Our target is a Pesticidal crystal protein Cry22Aa Ig-like domain-containing protein from unclassified Bacteroidota, possibly just one domain of it.

Here is the target sequence: MKHCFNSFLGCLIVCLMISCNKTEDPSDTIQPFITMKGDNPVWIRVGEAYTEPGAHAWDVNELGDTISISNMLTIDNNVNTDIIGGYRVIYNVKDASGNEAKPVVRNVYVNIF

And here is the starting antibody Fv, its heavy chain (HC) and light chain (LC) each numbered sequentially: VH: QVQLKQSDAELVKPGASVKISCKASGYTFTEFSIHWVKQKPEQGLDWIGYIVPRKGLTKYNEKFKDKVTLTADKSSSTASMHLNSLTSEDSAVYFCKRLELYIEYWGQGTTLTVSS VL: DILMTQSHKFMSTSVGDRVSITCKASQDIRNNLAWYQQKPGRSPKVLIYSASNRATGVPDRFTGSGSGTDFTLTISNVQSEDLTDYFCQQDYKLPRTFGVGTKLELK

Every structure and every effect on binding that follows is a computational prediction, not a measurement.

Relative to the starting design, which is our first reference, LC K93V makes the antibody an equivalent predicted binder. This lysine in CDR-L3 only grazes target L63, and the valine does the same. We have removed a positive charge and put in a branched hydrocarbon, but apparently too far out on the rim to matter. We keep the lysine.

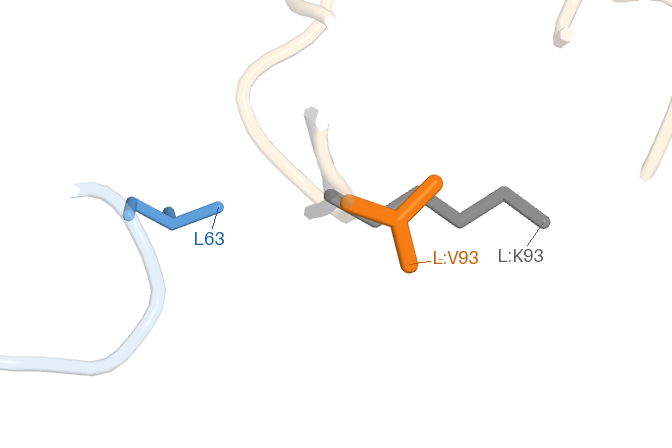
LC K93V beside target L63, with the old side chain in gray, the new one in orange and target residues in blue. Dashes in these pictures mark polar contacts in a single prediction; only those that persist from model to model count as bonds in the text.

After HC S33I, HC Y50V and LC D91V together, the binder is expected to show a loss in affinity. In the reference, HC S33 in CDR-H1 hydrogen-bonds to the backbone of target G64, and its own backbone bonds to target T66. HC Y50 in CDR-H2 lies against target L63 and G64, while LC D91 just brushes that leucine.

The mutant cannot be placed reliably on the target, so we have no new contacts to read. Isoleucine has no hydroxyl and valine lacks the reach of a tyrosine, so either could be responsible. The reference stands.

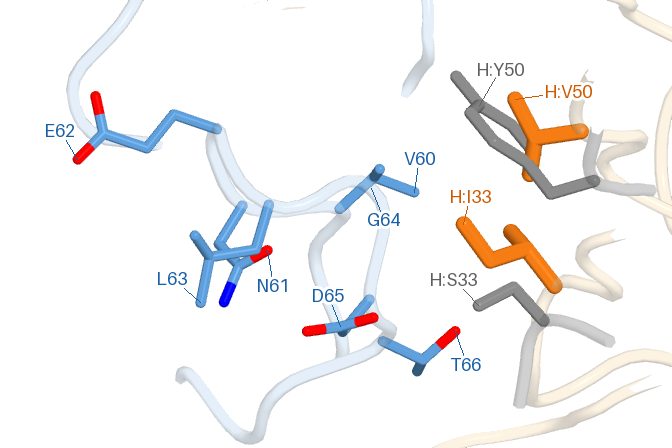
HC S33I and HC Y50V with the target stretch from V60 to T66.

Here's what LC Y92S does to this binder: it leaves predicted affinity about where it was. The tyrosine, also in CDR-L3, has only a glancing contact with target L63, and so does the serine. If a whole aromatic ring can go at no evident cost, it was probably doing little for binding. We don't carry the change forward.

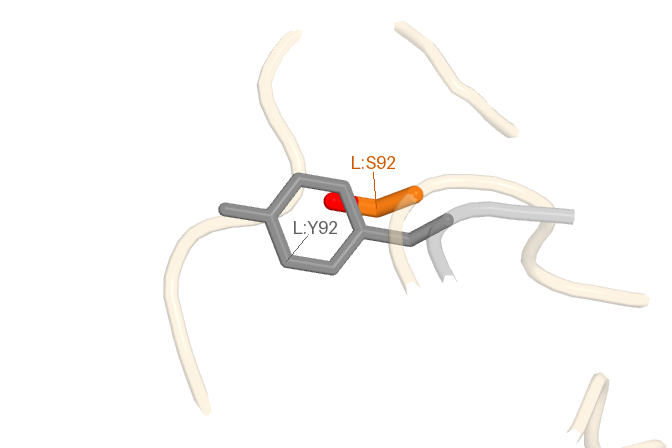
LC Y92S, with no target residue close enough to be drawn.

Next to the reference, the mutant with HC S33D, HC R54F and LC L94M is predicted to bind worse. Besides the serine that bonds to target G64, it replaces a CDR-H2 arginine resting on target F33 and a CDR-L3 leucine resting on target L63.

Again, no dependable pose emerges. An aspartate at HC 33 would bring negative charge close to target D65, which is a plausible problem, but we can't separate it from the other two changes. All three are dropped.

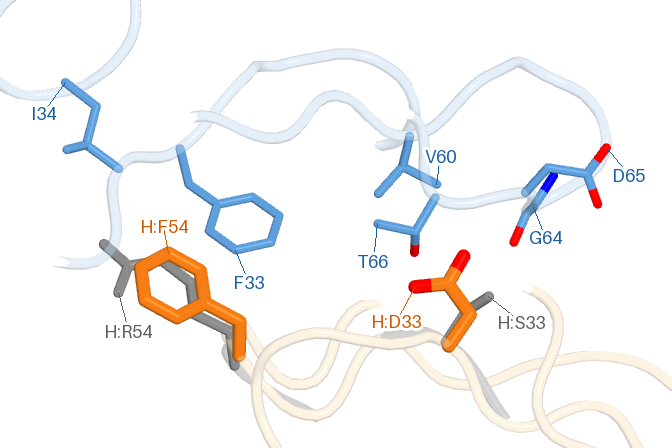
HC S33D and HC R54F laid onto the reference pose, near target F33, I34 and G64 to T66.

Relative to the reference, HC K55F makes the antibody a far better predicted binder. The lysine, in CDR-H2, hardly reaches target Q31. The phenylalanine settles against target F33, and its neighbors gain as well: HC Y50 now contacts target I30, and HC R54 hydrogen-bonds to the backbone of target I34.

This is a single change, so we can give it the credit. The likely reason is that a flexible, charged side chain has given way to a rigid ring that can cover an exposed aromatic residue. This mutant becomes the reference.

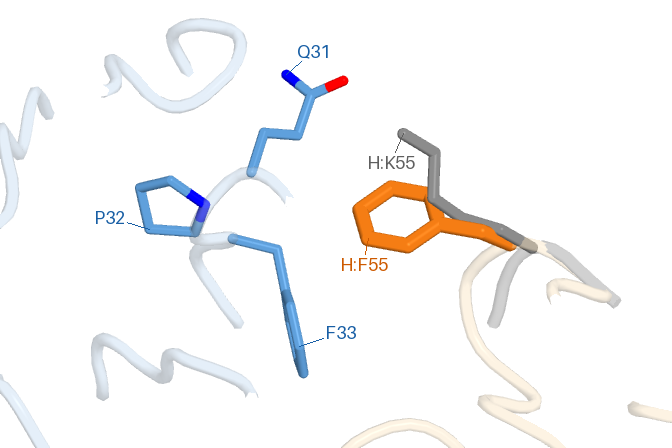
HC K55F with target Q31, P32 and F33.

After HC F32L, HC R54L and HC L57G, the binder is expected to show a large loss in affinity. At HC 32, in CDR-H1, leucine still contacts target W58 and T66, as the phenylalanine did. At HC 54, leucine stays on target F33 but cannot make the arginine's bond to target I34. And glycine at HC 57, in CDR-H2, gives up the old leucine's contact with target I30.

Around them, HC V52 picks up target F33, but HC E31 loses its hydrogen bond to target W58, and HC Y50 slips off target I30 and L63. All three side chains have shrunk, so my reading is that the packing loosens, though I can't say which change matters most. We keep the reference.

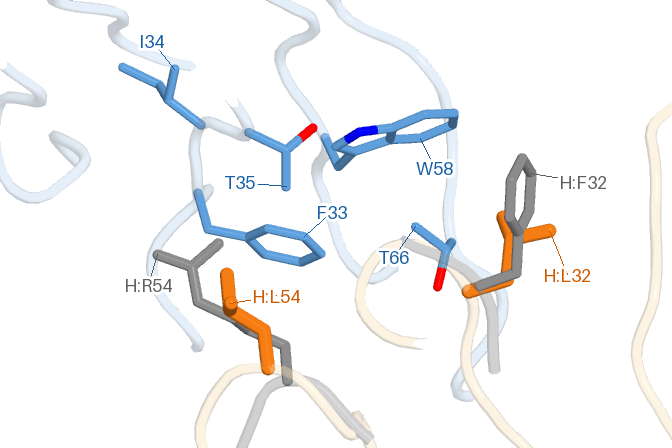
HC R54L and HC F32L with target F33, I34, T35, W58 and T66.

Here's what HC E31T, LC D91S and LC R96H do to this binder: they lower predicted affinity sharply. The CDR-H1 glutamate packs against target T35 and W58 and hydrogen-bonds to both. Threonine retains only the packing on W58, while adding a backbone bond to target T66. In CDR-L3, histidine preserves the arginine's packing and hydrogen bond at target L63, but the salt bridge to target D65 is gone. LC 91 stays marginal.

HC Y50 also trades target I30 for E62, and HC R54 lets go of target I34. The lost glutamate bonds and salt bridge are the natural suspects, since both replacements are shorter and largely uncharged. None of this is kept.

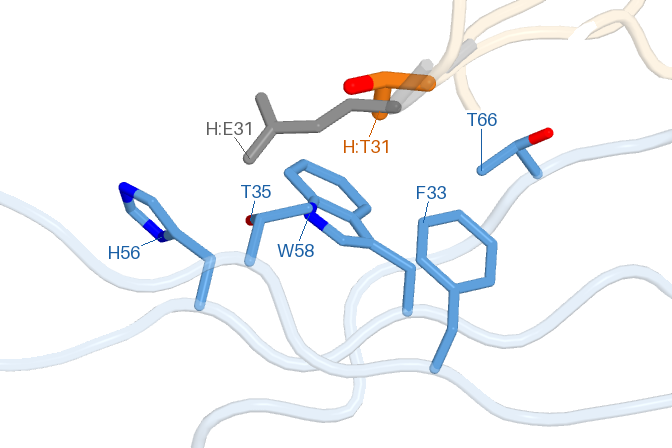
HC E31T with target F33, T35, H56, W58 and T66.

Next to the reference, the HC H35T mutant is predicted to bind about equally well. The CDR-H1 histidine packs on target G64 and hydrogen-bonds to its backbone, whereas threonine makes no lasting contact with the target.

So why no penalty? Perhaps the neighbors compensate. HC L99 in CDR-H3 takes up contact with target G64, the backbone of HC E31 bonds to target T66, and HC Y50 bonds to the backbone of target E62 while leaving target I30. A hydrogen bond in a model need not be indispensable. Still, with nothing gained, the histidine stays.

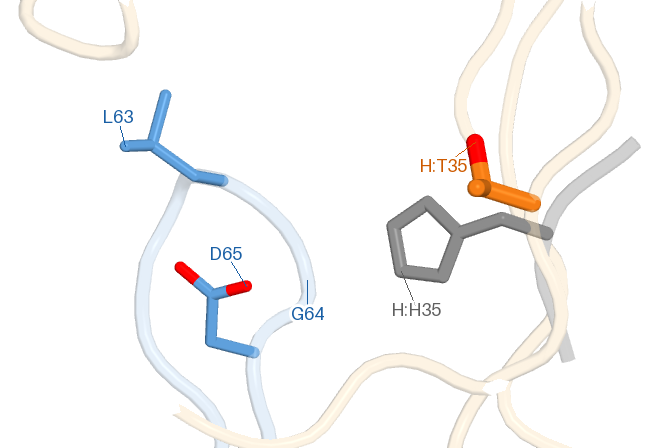
HC H35T with target L63, G64 and D65.

Relative to the reference, HC F32Y, HC H35W and HC L57D make the antibody a far poorer predicted binder. The original residues sit against target W58 and T66, target G64, and target I30, respectively, and the mutant has no trustworthy pose to compare.

Tryptophan may be too bulky so near the target backbone, and aspartate is a poor partner for an isoleucine. The added hydroxyl at HC 32 could matter too. These remain guesses, and the reference is unchanged.

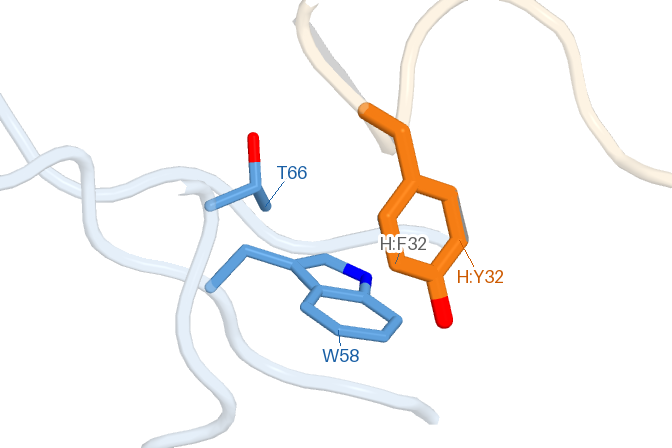
HC F32Y with target W58 and T66.

After HC V52W, HC R54Y and LC L94N, the binder is expected to show a steep loss in affinity. In the reference, HC V52 in CDR-H2 fits against target V60, HC R54 engages target F33 and I34, and LC L94 meets target L63.

The mutant's position on the target is again uncertain. Two large rings might crowd CDR-H2, and asparagine puts a polar group where two leucines used to meet. We leave these changes behind.

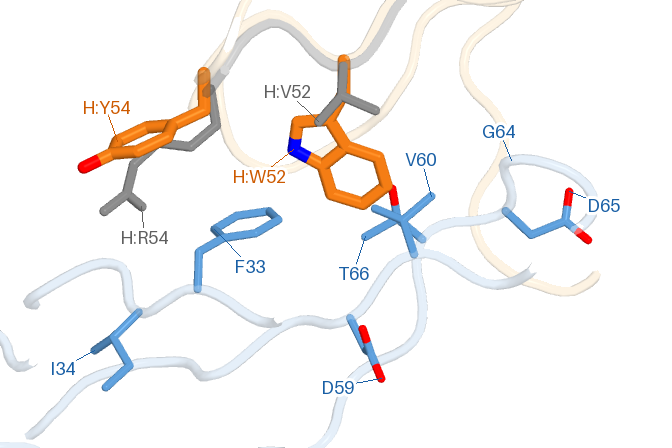
HC R54Y and HC V52W laid onto the reference pose, with target residues including F33, I34 and V60.

Here's what HC E31Y, HC F55I and LC K93S do to this binder: they lower predicted affinity. Tyrosine at HC 31 packs on target F33 and T35 and makes a backbone bond to target T66, but the glutamate's bonds to target T35 and W58 disappear. Isoleucine at HC 55 abandons target F33 and only skims target I30. LC 93 remains peripheral, while HC Y50 loses target I30 and HC R54 loses target I34.

Notice that this undoes the contacts that arrived with HC F55. That suggests being hydrophobic isn't enough at that position, although losing the glutamate could also explain the drop. The reference holds.

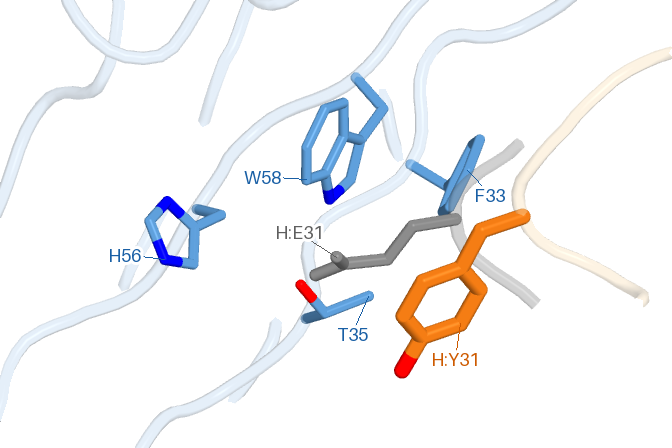
HC E31Y with target F33, T35, H56 and W58.

Next to the reference, the mutant with HC T30I, HC R54M and HC L57I is predicted to bind better. At HC 30, in CDR-H1, a threonine that scarcely met target F33 becomes an isoleucine packed on target T35. Methionine at HC 54 stays against target F33 without the bond to target I34, and isoleucine at HC 57 holds on to target I30. HC E31 adds a backbone bond to target T66, while HC Y50 releases target I30.

A better nonpolar fit is a reasonable explanation, but the credit belongs to the set. We also learn that the arginine's hydrogen bond is dispensable here, so its absence alone probably doesn't explain the earlier losses. This mutant becomes the reference.

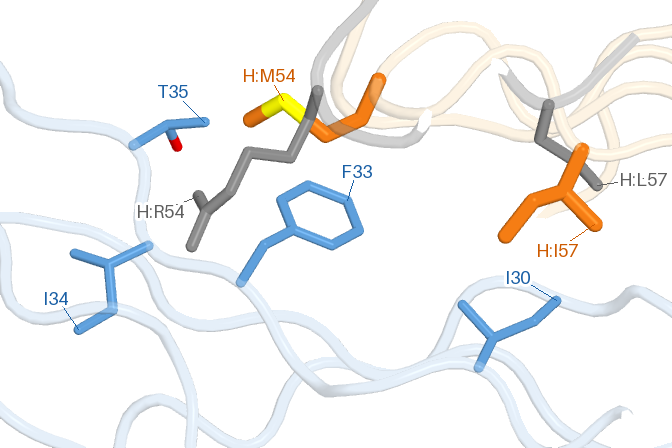
HC R54M and HC L57I with target I30, F33, I34 and T35.

Relative to this new reference, HC Y50R, HC Y102R and LC L94Y make the antibody a much poorer predicted binder. HC Y50 and LC L94 both contact target L63, and HC Y102, in CDR-H3, has no consistent target contact. No convincing pose is found for the mutant. Putting a charge and a larger ring around that leucine may spoil its fit, though we can't assign the blame. We discard all three.

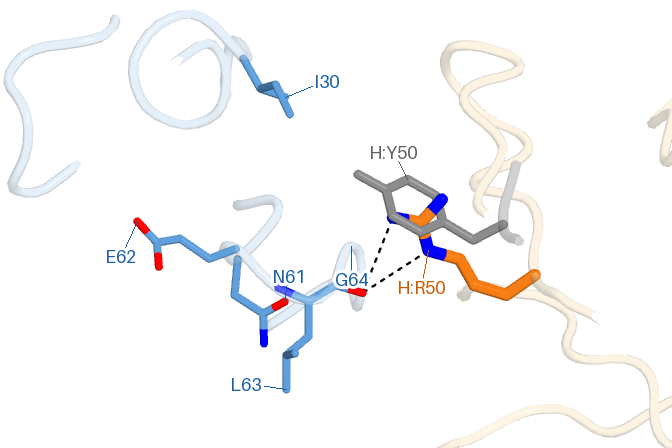
HC Y50R with target I30 and N61 to G64.

After HC Y102H alone, the binder is expected to show parity in affinity with the reference. Neither tyrosine nor histidine touches the target consistently, yet the pose shifts. HC S33 gains a hydrogen bond to target T66 and HC H35 gains one to target D65, while HC Y50 loses target L63 and HC F55 loses target Q31. The contacts don't explain the shift, but the gains and losses may cancel. We keep the tyrosine.

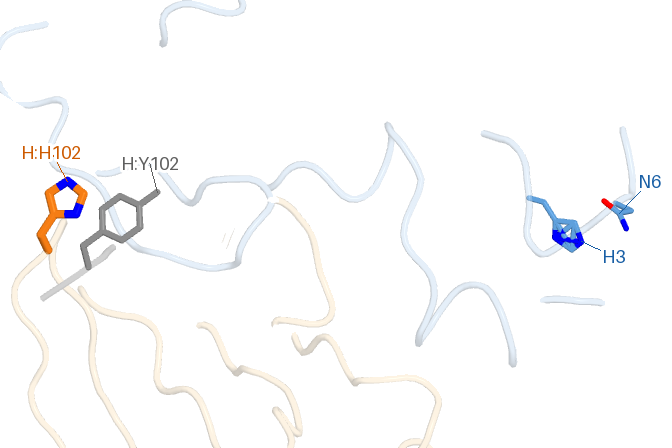
HC Y102H with target H3 and N6.

Here's what LC L94H does to this binder: it lowers predicted affinity. Leucine packs against target L63, and histidine makes only faint contact with it. Methionine, asparagine and tyrosine appeared here only alongside other changes, but this mutant isolates the position. A flat, polar ring seems to be a poor substitute for the fit between two leucines, and we leave it out.

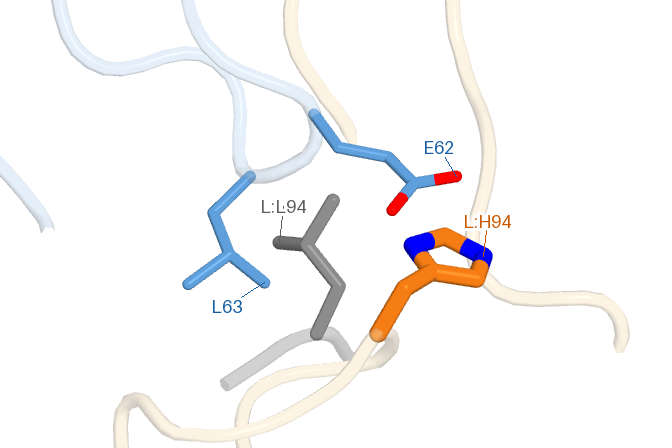
LC L94H with target E62 and L63.

So the best design overall carries HC K55F together with HC T30I, HC R54M and HC L57I. It is predicted to bind far better than the starting antibody, with moderate confidence in the modelled interface.

Here is its sequence: VH: QVQLKQSDAELVKPGASVKISCKASGYTFIEFSIHWVKQKPEQGLDWIGYIVPMFGITKYNEKFKDKVTLTADKSSSTASMHLNSLTSEDSAVYFCKRLELYIEYWGQGTTLTVSS VL: DILMTQSHKFMSTSVGDRVSITCKASQDIRNNLAWYQQKPGRSPKVLIYSASNRATGVPDRFTGSGSGTDFTLTISNVQSEDLTDYFCQQDYKLPRTFGVGTKLELK

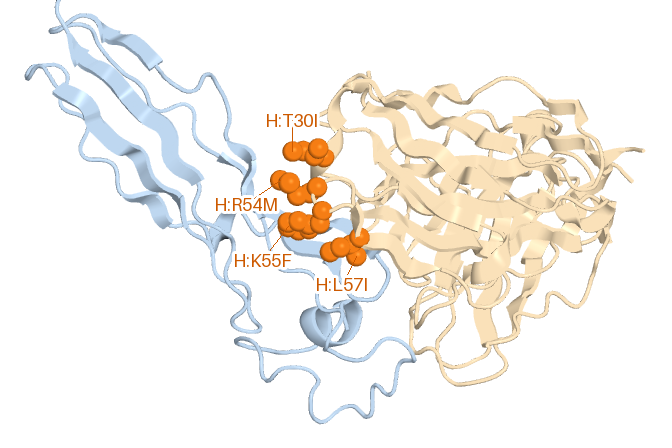
The whole final complex, with the target in pale blue, the binder in pale orange and the side chains that differ from the start as orange spheres.

What does this target want from a binder? The predictions favor nonpolar cover over target I30, F33 and T35. The clearest case is phenylalanine at HC 55, supported as a group by isoleucine at HC 30, methionine at HC 54 and isoleucine at HC 57. They also favor leucine at LC 94 against target L63.

With less certainty, because these changed only in combination, they favor keeping HC E31 to bond with target T35 and W58, HC F32 against target W58, the small polar HC S33 at target G64, HC Y50 on target L63, the compact HC V52 on target V60, and LC R96 paired with target D65. HC L99 and L101 make backbone bonds to target T66, but are never varied.

LC 92, LC 93, HC 35 and HC 102 each tolerate the replacement tested alone, without a predicted gain. What the predictions argue against is histidine at LC 94 and, more tentatively, stripping away the side chain at HC 57, giving up the charged partners at HC 31 and LC 96, or crowding bulk and new charge around target V60 to D65.